Designing a minibinder for a lipoyl-binding domain

A leucine sits in a loop of this target, with another leucine beside it at the start of a strand. Around them lie several prolines, a threonine, and the positive charges of an arginine and a lysine. This is the site of interest on a lipoyl-binding domain-containing protein from Candidatus Buchananbacteria, and the binder is a helical miniprotein of 93 residues.

Target sequence, possibly one domain of the protein: MIGQQGNFIWAIIPRYKRKVRPAPSSGKFIPRRQLLEPVAEKDIVAELIGADEKHELISAQWTGVVLTIAPPSQMQAGQKMYTIGIPV

Starting binder: MSLLREELRYFRRVARRITNPELRRRILELLDAVEIIERITDEPEDVIDAMRFLFWRYRRAMRRAGLARRYSRLFIEFMRALRNIYRRIRRQQ

Structure prediction before any mutation:
Amino acid sequence: MIGQQGNFIWAIIPRYKRKVRPAPSSGKFIPRRQLLEPVAEKDIVAELIGADEKHELISAQWTGVVLTIAPPSQMQAGQKMYTIGIPV
Amino acid sequence: MSLLREELRYFRRVARRITNPELRRRILELLDAVEIIERITDEPEDVIDAMRFLFWRYRRAMRRAGLARRYSRLFIEFMRALRNIYRRIRRQQ
Repeated sequence: MIGQQGNFIWAIIPRYKRKVRPAPSSGKFIPRRQLLEPVAEKDIVAELIGADEKHELISAQWTGVVLTIAPPSQMQAGQKMYTIGIPV
Repeated sequence: MSLLREELRYFRRVARRITNPELRRRILELLDAVEIIERITDEPEDVIDAMRFLFWRYRRAMRRAGLARRYSRLFIEFMRALRNIYRRIRRQQ
């Protein structure tokens, strides 16, 4: 995220389409991205670690930037993990 | 629009006094990110969620640097600021 060019790009984009990604299952959420980090479809955004200690890798379903992402926390299925902003 | 302007100004001032240069840089960068999100989003919840992530990164960075005790008052004031922002957003909706 860090750099004048990265900040410049998002400073001039007035509109975006907001996409919320809810947790597909319960587990310990571990973010792998930063705020305003660009991501493409299939990029890993986070992990969910279930009660059986299996890691589920959470991939982006959209190309855009991370507008929000939860800190490490216990999540329930359906709870918001992150949002992606898609410039329009 | 500038729901966090006073709070961000205060946190930026405190962050500039962090003596560890890499920690200072990382925290200032996260504050820049939240400021950008606050400016471009139409959804107030996004600002609150961005602040939660920033807070977690700040605490983690302070703990790793051995500075958590030194900055405990900033933590308390940050929690109060979040509460106040939450109250303002609810009144505007």

All structures and outcomes here are computed predictions about the interface, and none is measured. At the start, the binder's second helix lies against target L35 and L36, while its third runs from target R18 and K80 to P71 and P72. Each design mutates the incumbent, the best binder so far, and is compared with it.

1. What does I37F/R39T/E45D/A50T do? Binder I37 rests on target L35 and L36, and A50 on L35. Binder R39 and E45 only graze target A11 and K80, respectively. Result: the set is predicted to weaken binding greatly, and the model cannot place the binder reliably. Larger side chains at 37 and 50 may crowd the leucines, but no single mutation can be blamed.

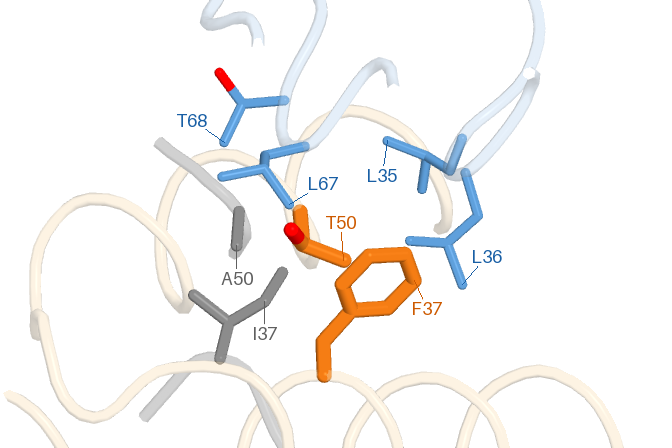
I37F and A50T near target L35, L36, L67 and T68, with old side chains in gray, new ones in orange and target residues in blue. Here and below, any dashes link polar atoms that lie close in one sampled model; the text goes by what most predictions agree on, which may be fewer bonds.

2. How does D49W fare? Binder D49, in the third helix, touches target T68 and forms a salt bridge with K80. Result: the mutation is predicted to be tolerated, with about no change, so the incumbent stays. The tryptophan lies across target T68, I69, A70 and K80, and binder L30 now reaches target L35. The broader contact may offset the lost charge pair.

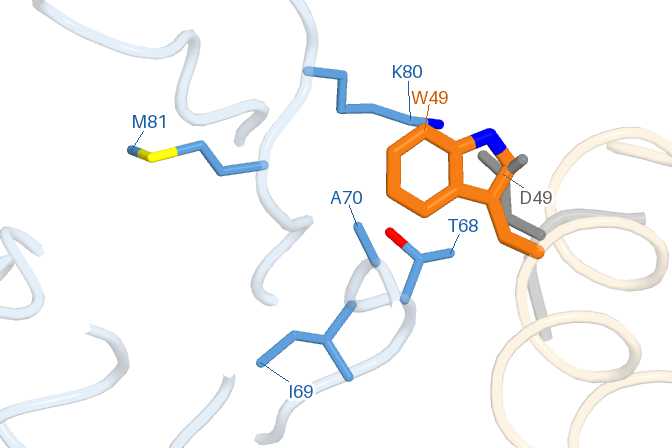
D49W beside target T68, I69, A70 and K80.

3. What about T19R/E38Y/F53Y/W56T? Binder T19 and E38 have no lasting contact with the target. Binder F53 nestles among target P31, Q34, L35 and I69, and W56 lies against P71 and P72. Result: the combination is predicted to be very damaging, leaving the binding position uncertain. Adding a hydroxyl in a mostly nonpolar pocket and removing a large ring are both plausible causes, though this design cannot separate them.

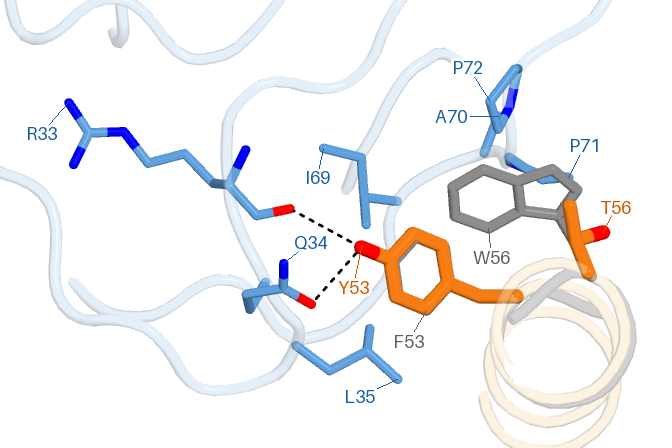
F53Y and W56T with target Q34, L35, I69, P71 and P72.

4. Does I48V matter? Binder I48 belongs to the third helix and has no persistent target contact. Result: the mutation is predicted to boost binding greatly, and this design becomes the incumbent. The valine also stays clear of the target. Elsewhere, binder L30 gains target L35 and binder F53 loses Q34. These shifts hardly explain the gain, especially as the L30 contact also appears in design 2. Removing a carbon may let the helices settle differently.

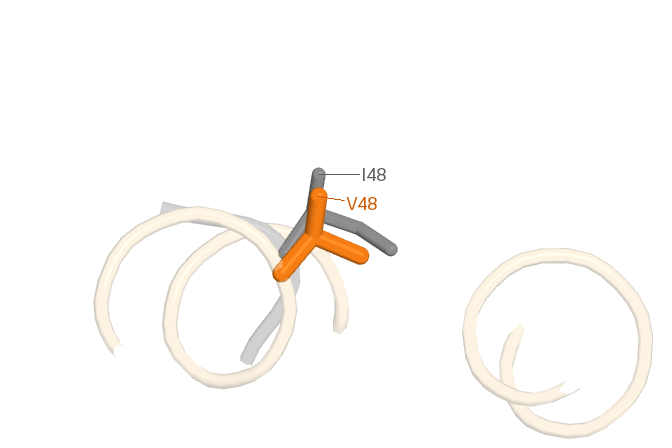
I48V, with no target residue near enough to show.

5. What happens with W56G? Binder W56 sets its indole ring against target P71 and P72. Result: binding is predicted to weaken sharply. Glycine holds on to neither proline, and a new contact between binder I40 and target Y16 does not compensate. Aromatic faces stack well on proline rings, so that lost pairing is a likely cause. Glycine also tends to loosen helices.

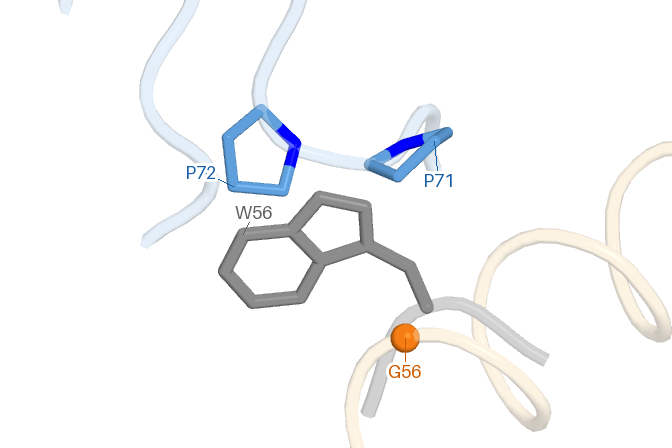
W56G opposite target P71 and P72.

6. And V34A? Binder V34, in the second helix, just brushes target L35. Result: this mutation is predicted to diminish binding substantially. The alanine no longer reaches the target, binder L30 loses L35, and binder A33 loses L36. Meanwhile binder I40 gains target Y16 and L67, and A50 touches L35. The valine may help seat its helix on the leucine pair, although these mixed changes leave the cause unclear.

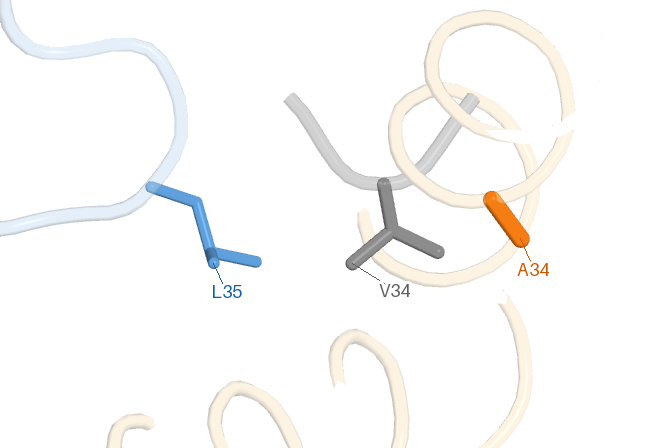
V34A next to target L35.

7. What is the effect of A33G? The methyl group of binder A33 sits against target L35 and L36. Result: a large weakening of binding is predicted. Glycine only skims L36, and binder L30 slips off target L35. The methyl probably fills a small hydrophobic space, while alanine also supports a helix better than glycine does.

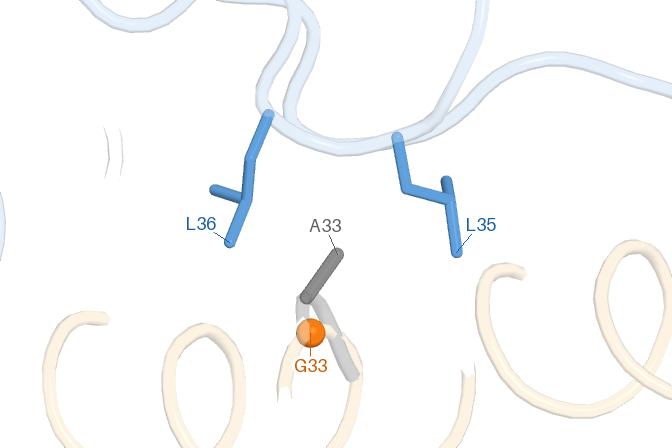
A33G facing target L35 and L36.

8. How does F53L compare? In the incumbent, binder F53 contacts target P31, L35 and I69. Result: the swap is predicted to be highly damaging. Leucine keeps L35 and picks up P71, but lets go of P31 and I69. Hydrophobicity alone seems insufficient here, since the pocket appears to need the reach and flat shape of a phenyl ring.

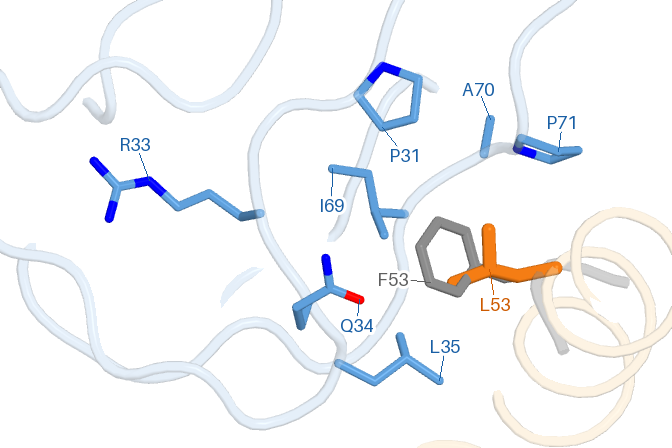
F53L among target P31, L35, I69 and P71.

9. What comes of R39Y/D46T/F53L/R57L? Binder R39 and R57 lightly touch target A11 and Q34, respectively, and F53 occupies its pocket. Binder D46 leans on target T68 and R18, forming a salt bridge with the arginine. Result: together they are predicted to diminish binding severely. Y39 meets target I13, L53 touches L35 and P71, and L57 loses the target. T46 retains only faint contact with R18, L67 and T68, while binder E43 takes up a salt bridge with R18. F53L is already costly alone, so the others' share is unknown.

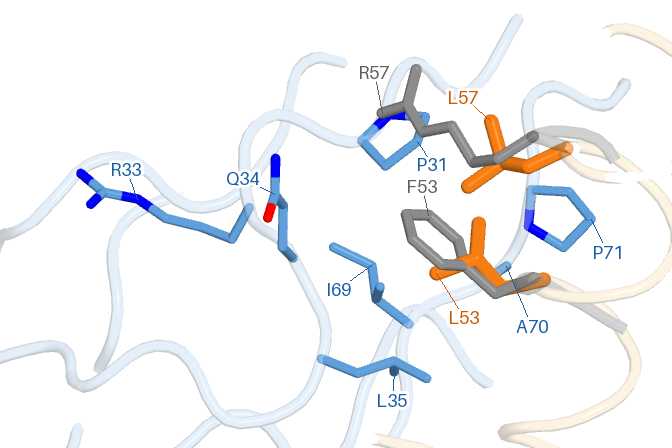
F53L and R57L near target P31, Q34, L35, I69 and P71.

10. Where does V14L/I36E/R60L/I85L lead? Only binder I36 is in regular contact with the target, at N7, A11 and L36. Result: the set is predicted to strengthen binding, and it becomes the incumbent, carrying I48V along. E36 keeps only target L36, and the new leucines stay off the interface. Binder I40 gains target Y16 and L67, and A50 gains L35, while L30 loses it. Design 6 shows these same shifts with the opposite outcome, so they are not a sufficient explanation. Leucine's liking for helices may contribute, but no mutation earns individual credit.

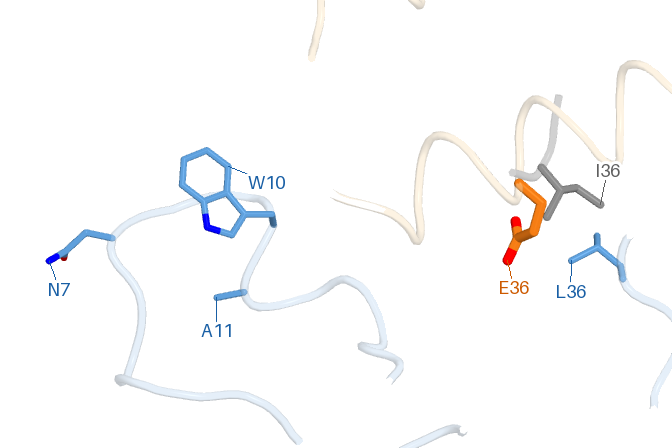
I36E with target N7, W10, A11 and L36.

11. Does M62A make a difference? Binder M62, in the third helix, makes no sustained contact with the target. Result: the mutation is predicted to weaken binding. Alanine makes none either, so the contacts offer no explanation. The longer methionine may support the binder's own fold.

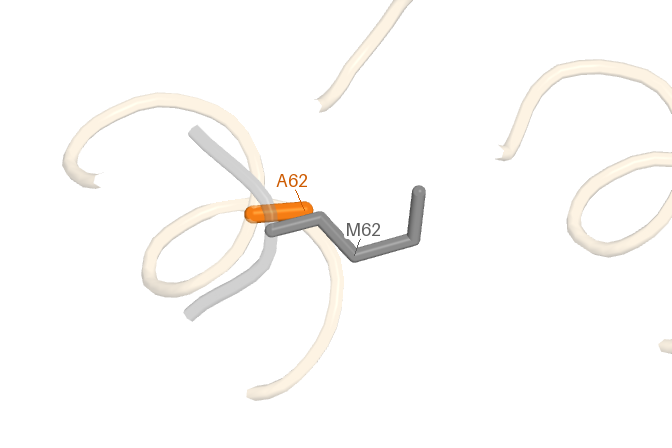
M62A, with no target residue within drawing range.

12. What follows from R39Q/D46E/R52K/F53L? Binder R39 is now away from the target, and R52 grazes target P71. Binder D46 touches target T68 and forms salt bridges with R18 and K80, while F53 contacts P31, Q34, L35 and I69. Result: these chemically similar replacements are predicted to be severely damaging, and no dependable bound arrangement emerges. F53L is again a suspect. Glutamate's extra length might also misplace the charge at 46, but that mutation is not tested alone.

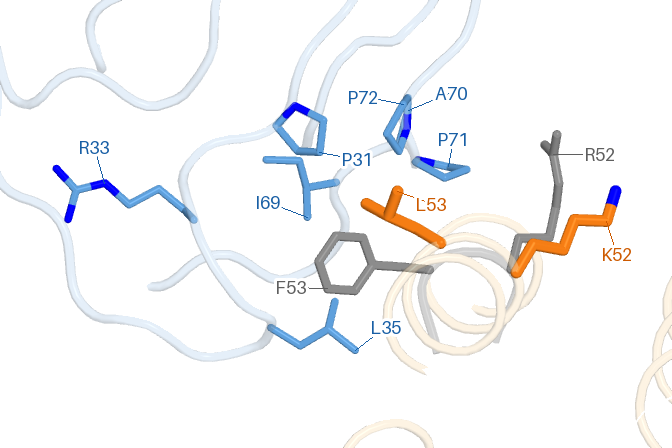
F53L and R52K, laid onto the earlier design's pose, near target P31, L35, I69 and P71.

13. What about D46S alone? Binder D46 lies against target T68, pairing its negative charge with R18 and K80. Result: binding is predicted to diminish drastically, and the binder's placement becomes unreliable. Serine is short and neutral, so it cannot form those salt bridges. Together with the threonine and glutamate designs, which carry other mutations, this suggests that charge matters here and length may too.

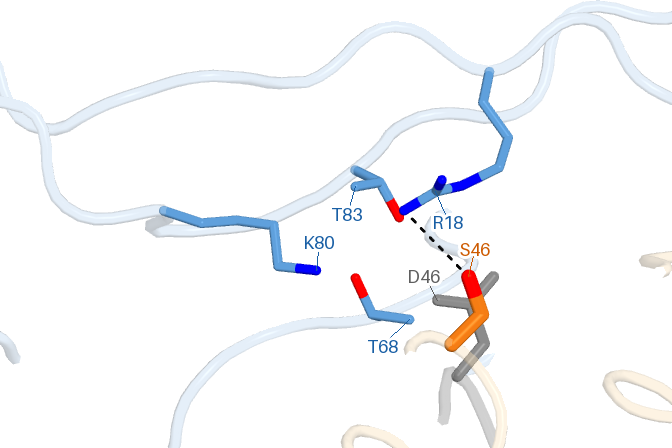
D46S near target R18, T68, K80 and T83.

14. How does R57T turn out? In the incumbent, binder R57 forms a hydrogen bond with target Q34. Result: the mutation is predicted to weaken binding considerably. Threonine makes no lasting contact, and neighboring binder W56 loses its contact with target P31. Like the leucine in design 9, threonine seems unable to replace arginine's long polar reach.

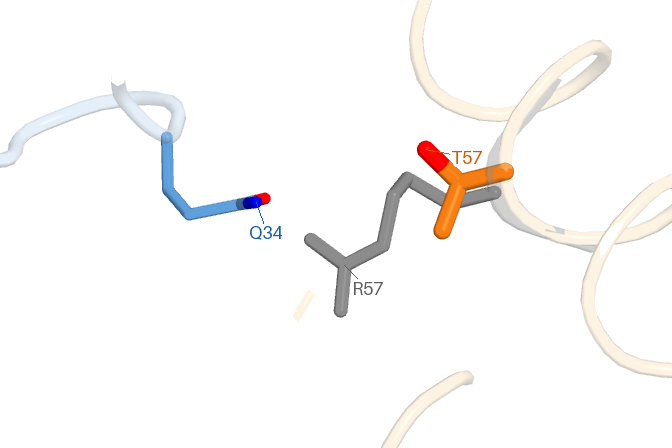
R57T across from target Q34.

15. What does P21R change? Binder P21 sits at the beginning of the second helix, off the interface. Result: the mutation is predicted to be strongly damaging. Arginine does not engage the target either, so the contacts leave this unexplained. Proline often suits the first turn of a helix and may help set its position.

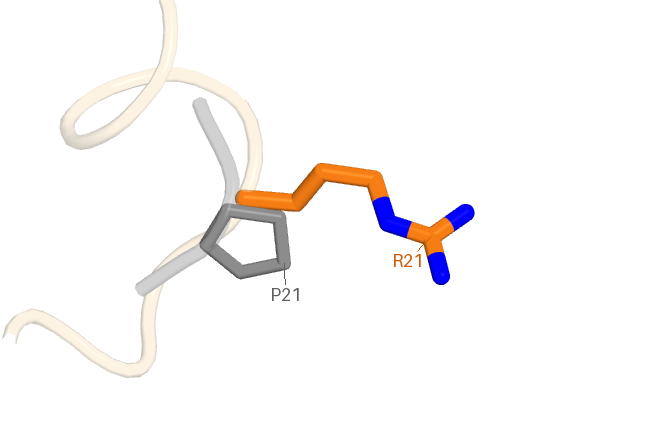
P21R, with no target residue close enough to appear.

16. And W56M? Binder W56 now spans target P31, P71 and P72. Result: the swap is predicted to diminish binding greatly, with no trustworthy placement on the target. Methionine is hydrophobic, but flexible and without a ring. Along with the glycine and threonine designs, this points to a need for a broad, flat face against the prolines.

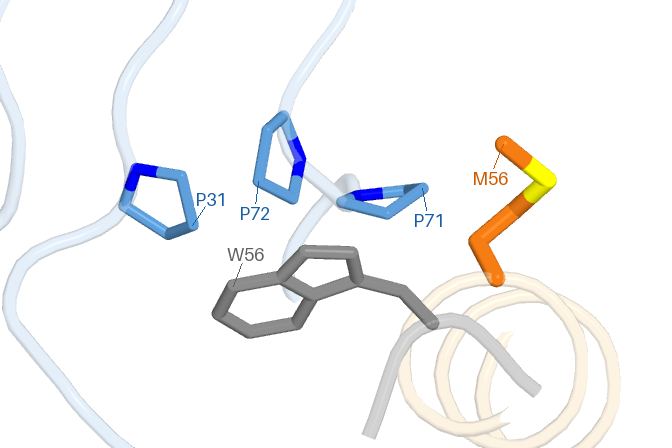
W56M beside target P31, P71 and P72.

The best binder overall is design 10, which carries V14L/I36E/I48V/R60L/I85L. It is predicted to bind much more strongly than the starting binder, and its interface is modelled with confidence.

Final binder: MSLLREELRYFRRLARRITNPELRRRILELLDAVEEIERITDEPEDVVDAMRFLFWRYRLAMRRAGLARRYSRLFIEFMRALRNLYRRIRRQQ

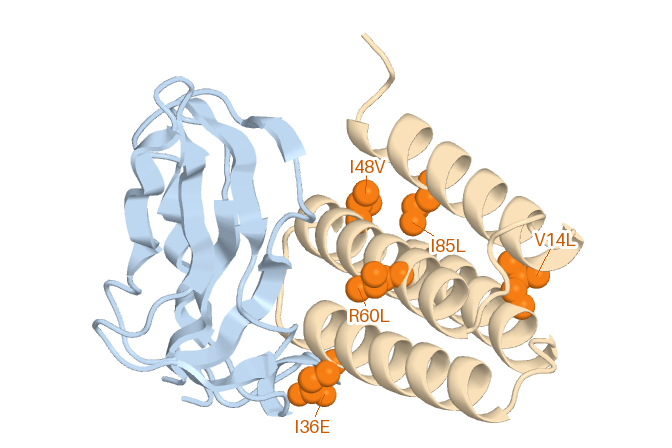
The whole final complex, with the target in pale blue, the binder in pale orange and side chains that differ from the start as orange spheres.

So what does this target want? The predictions favor aromatic rings on the binder's third helix: F53 in the pocket formed by target P31, Q34, L35 and I69, and W56 against the prolines. They favor an aspartate at binder 46 to pair with target R18 and K80, and an arginine at 57 to reach Q34. Binder E45 and D49 also pair with K80, although 49 accepts tryptophan. Around target L35 and L36, the preference is for nonpolar residues, with binder A33 and V34 supported by single mutations, and I37 and A50 also in contact. Nearby, binder I40 covers target Y16 and L67.

The predictions argue against glycine at binder 33 or 56, nonaromatic substitutes at 53 or 56, and removing the charge at 46 or 57. Away from the interface, they favor keeping P21 and M62 and using valine at 48, the position that gives the largest predicted gain without any steady contact with the target.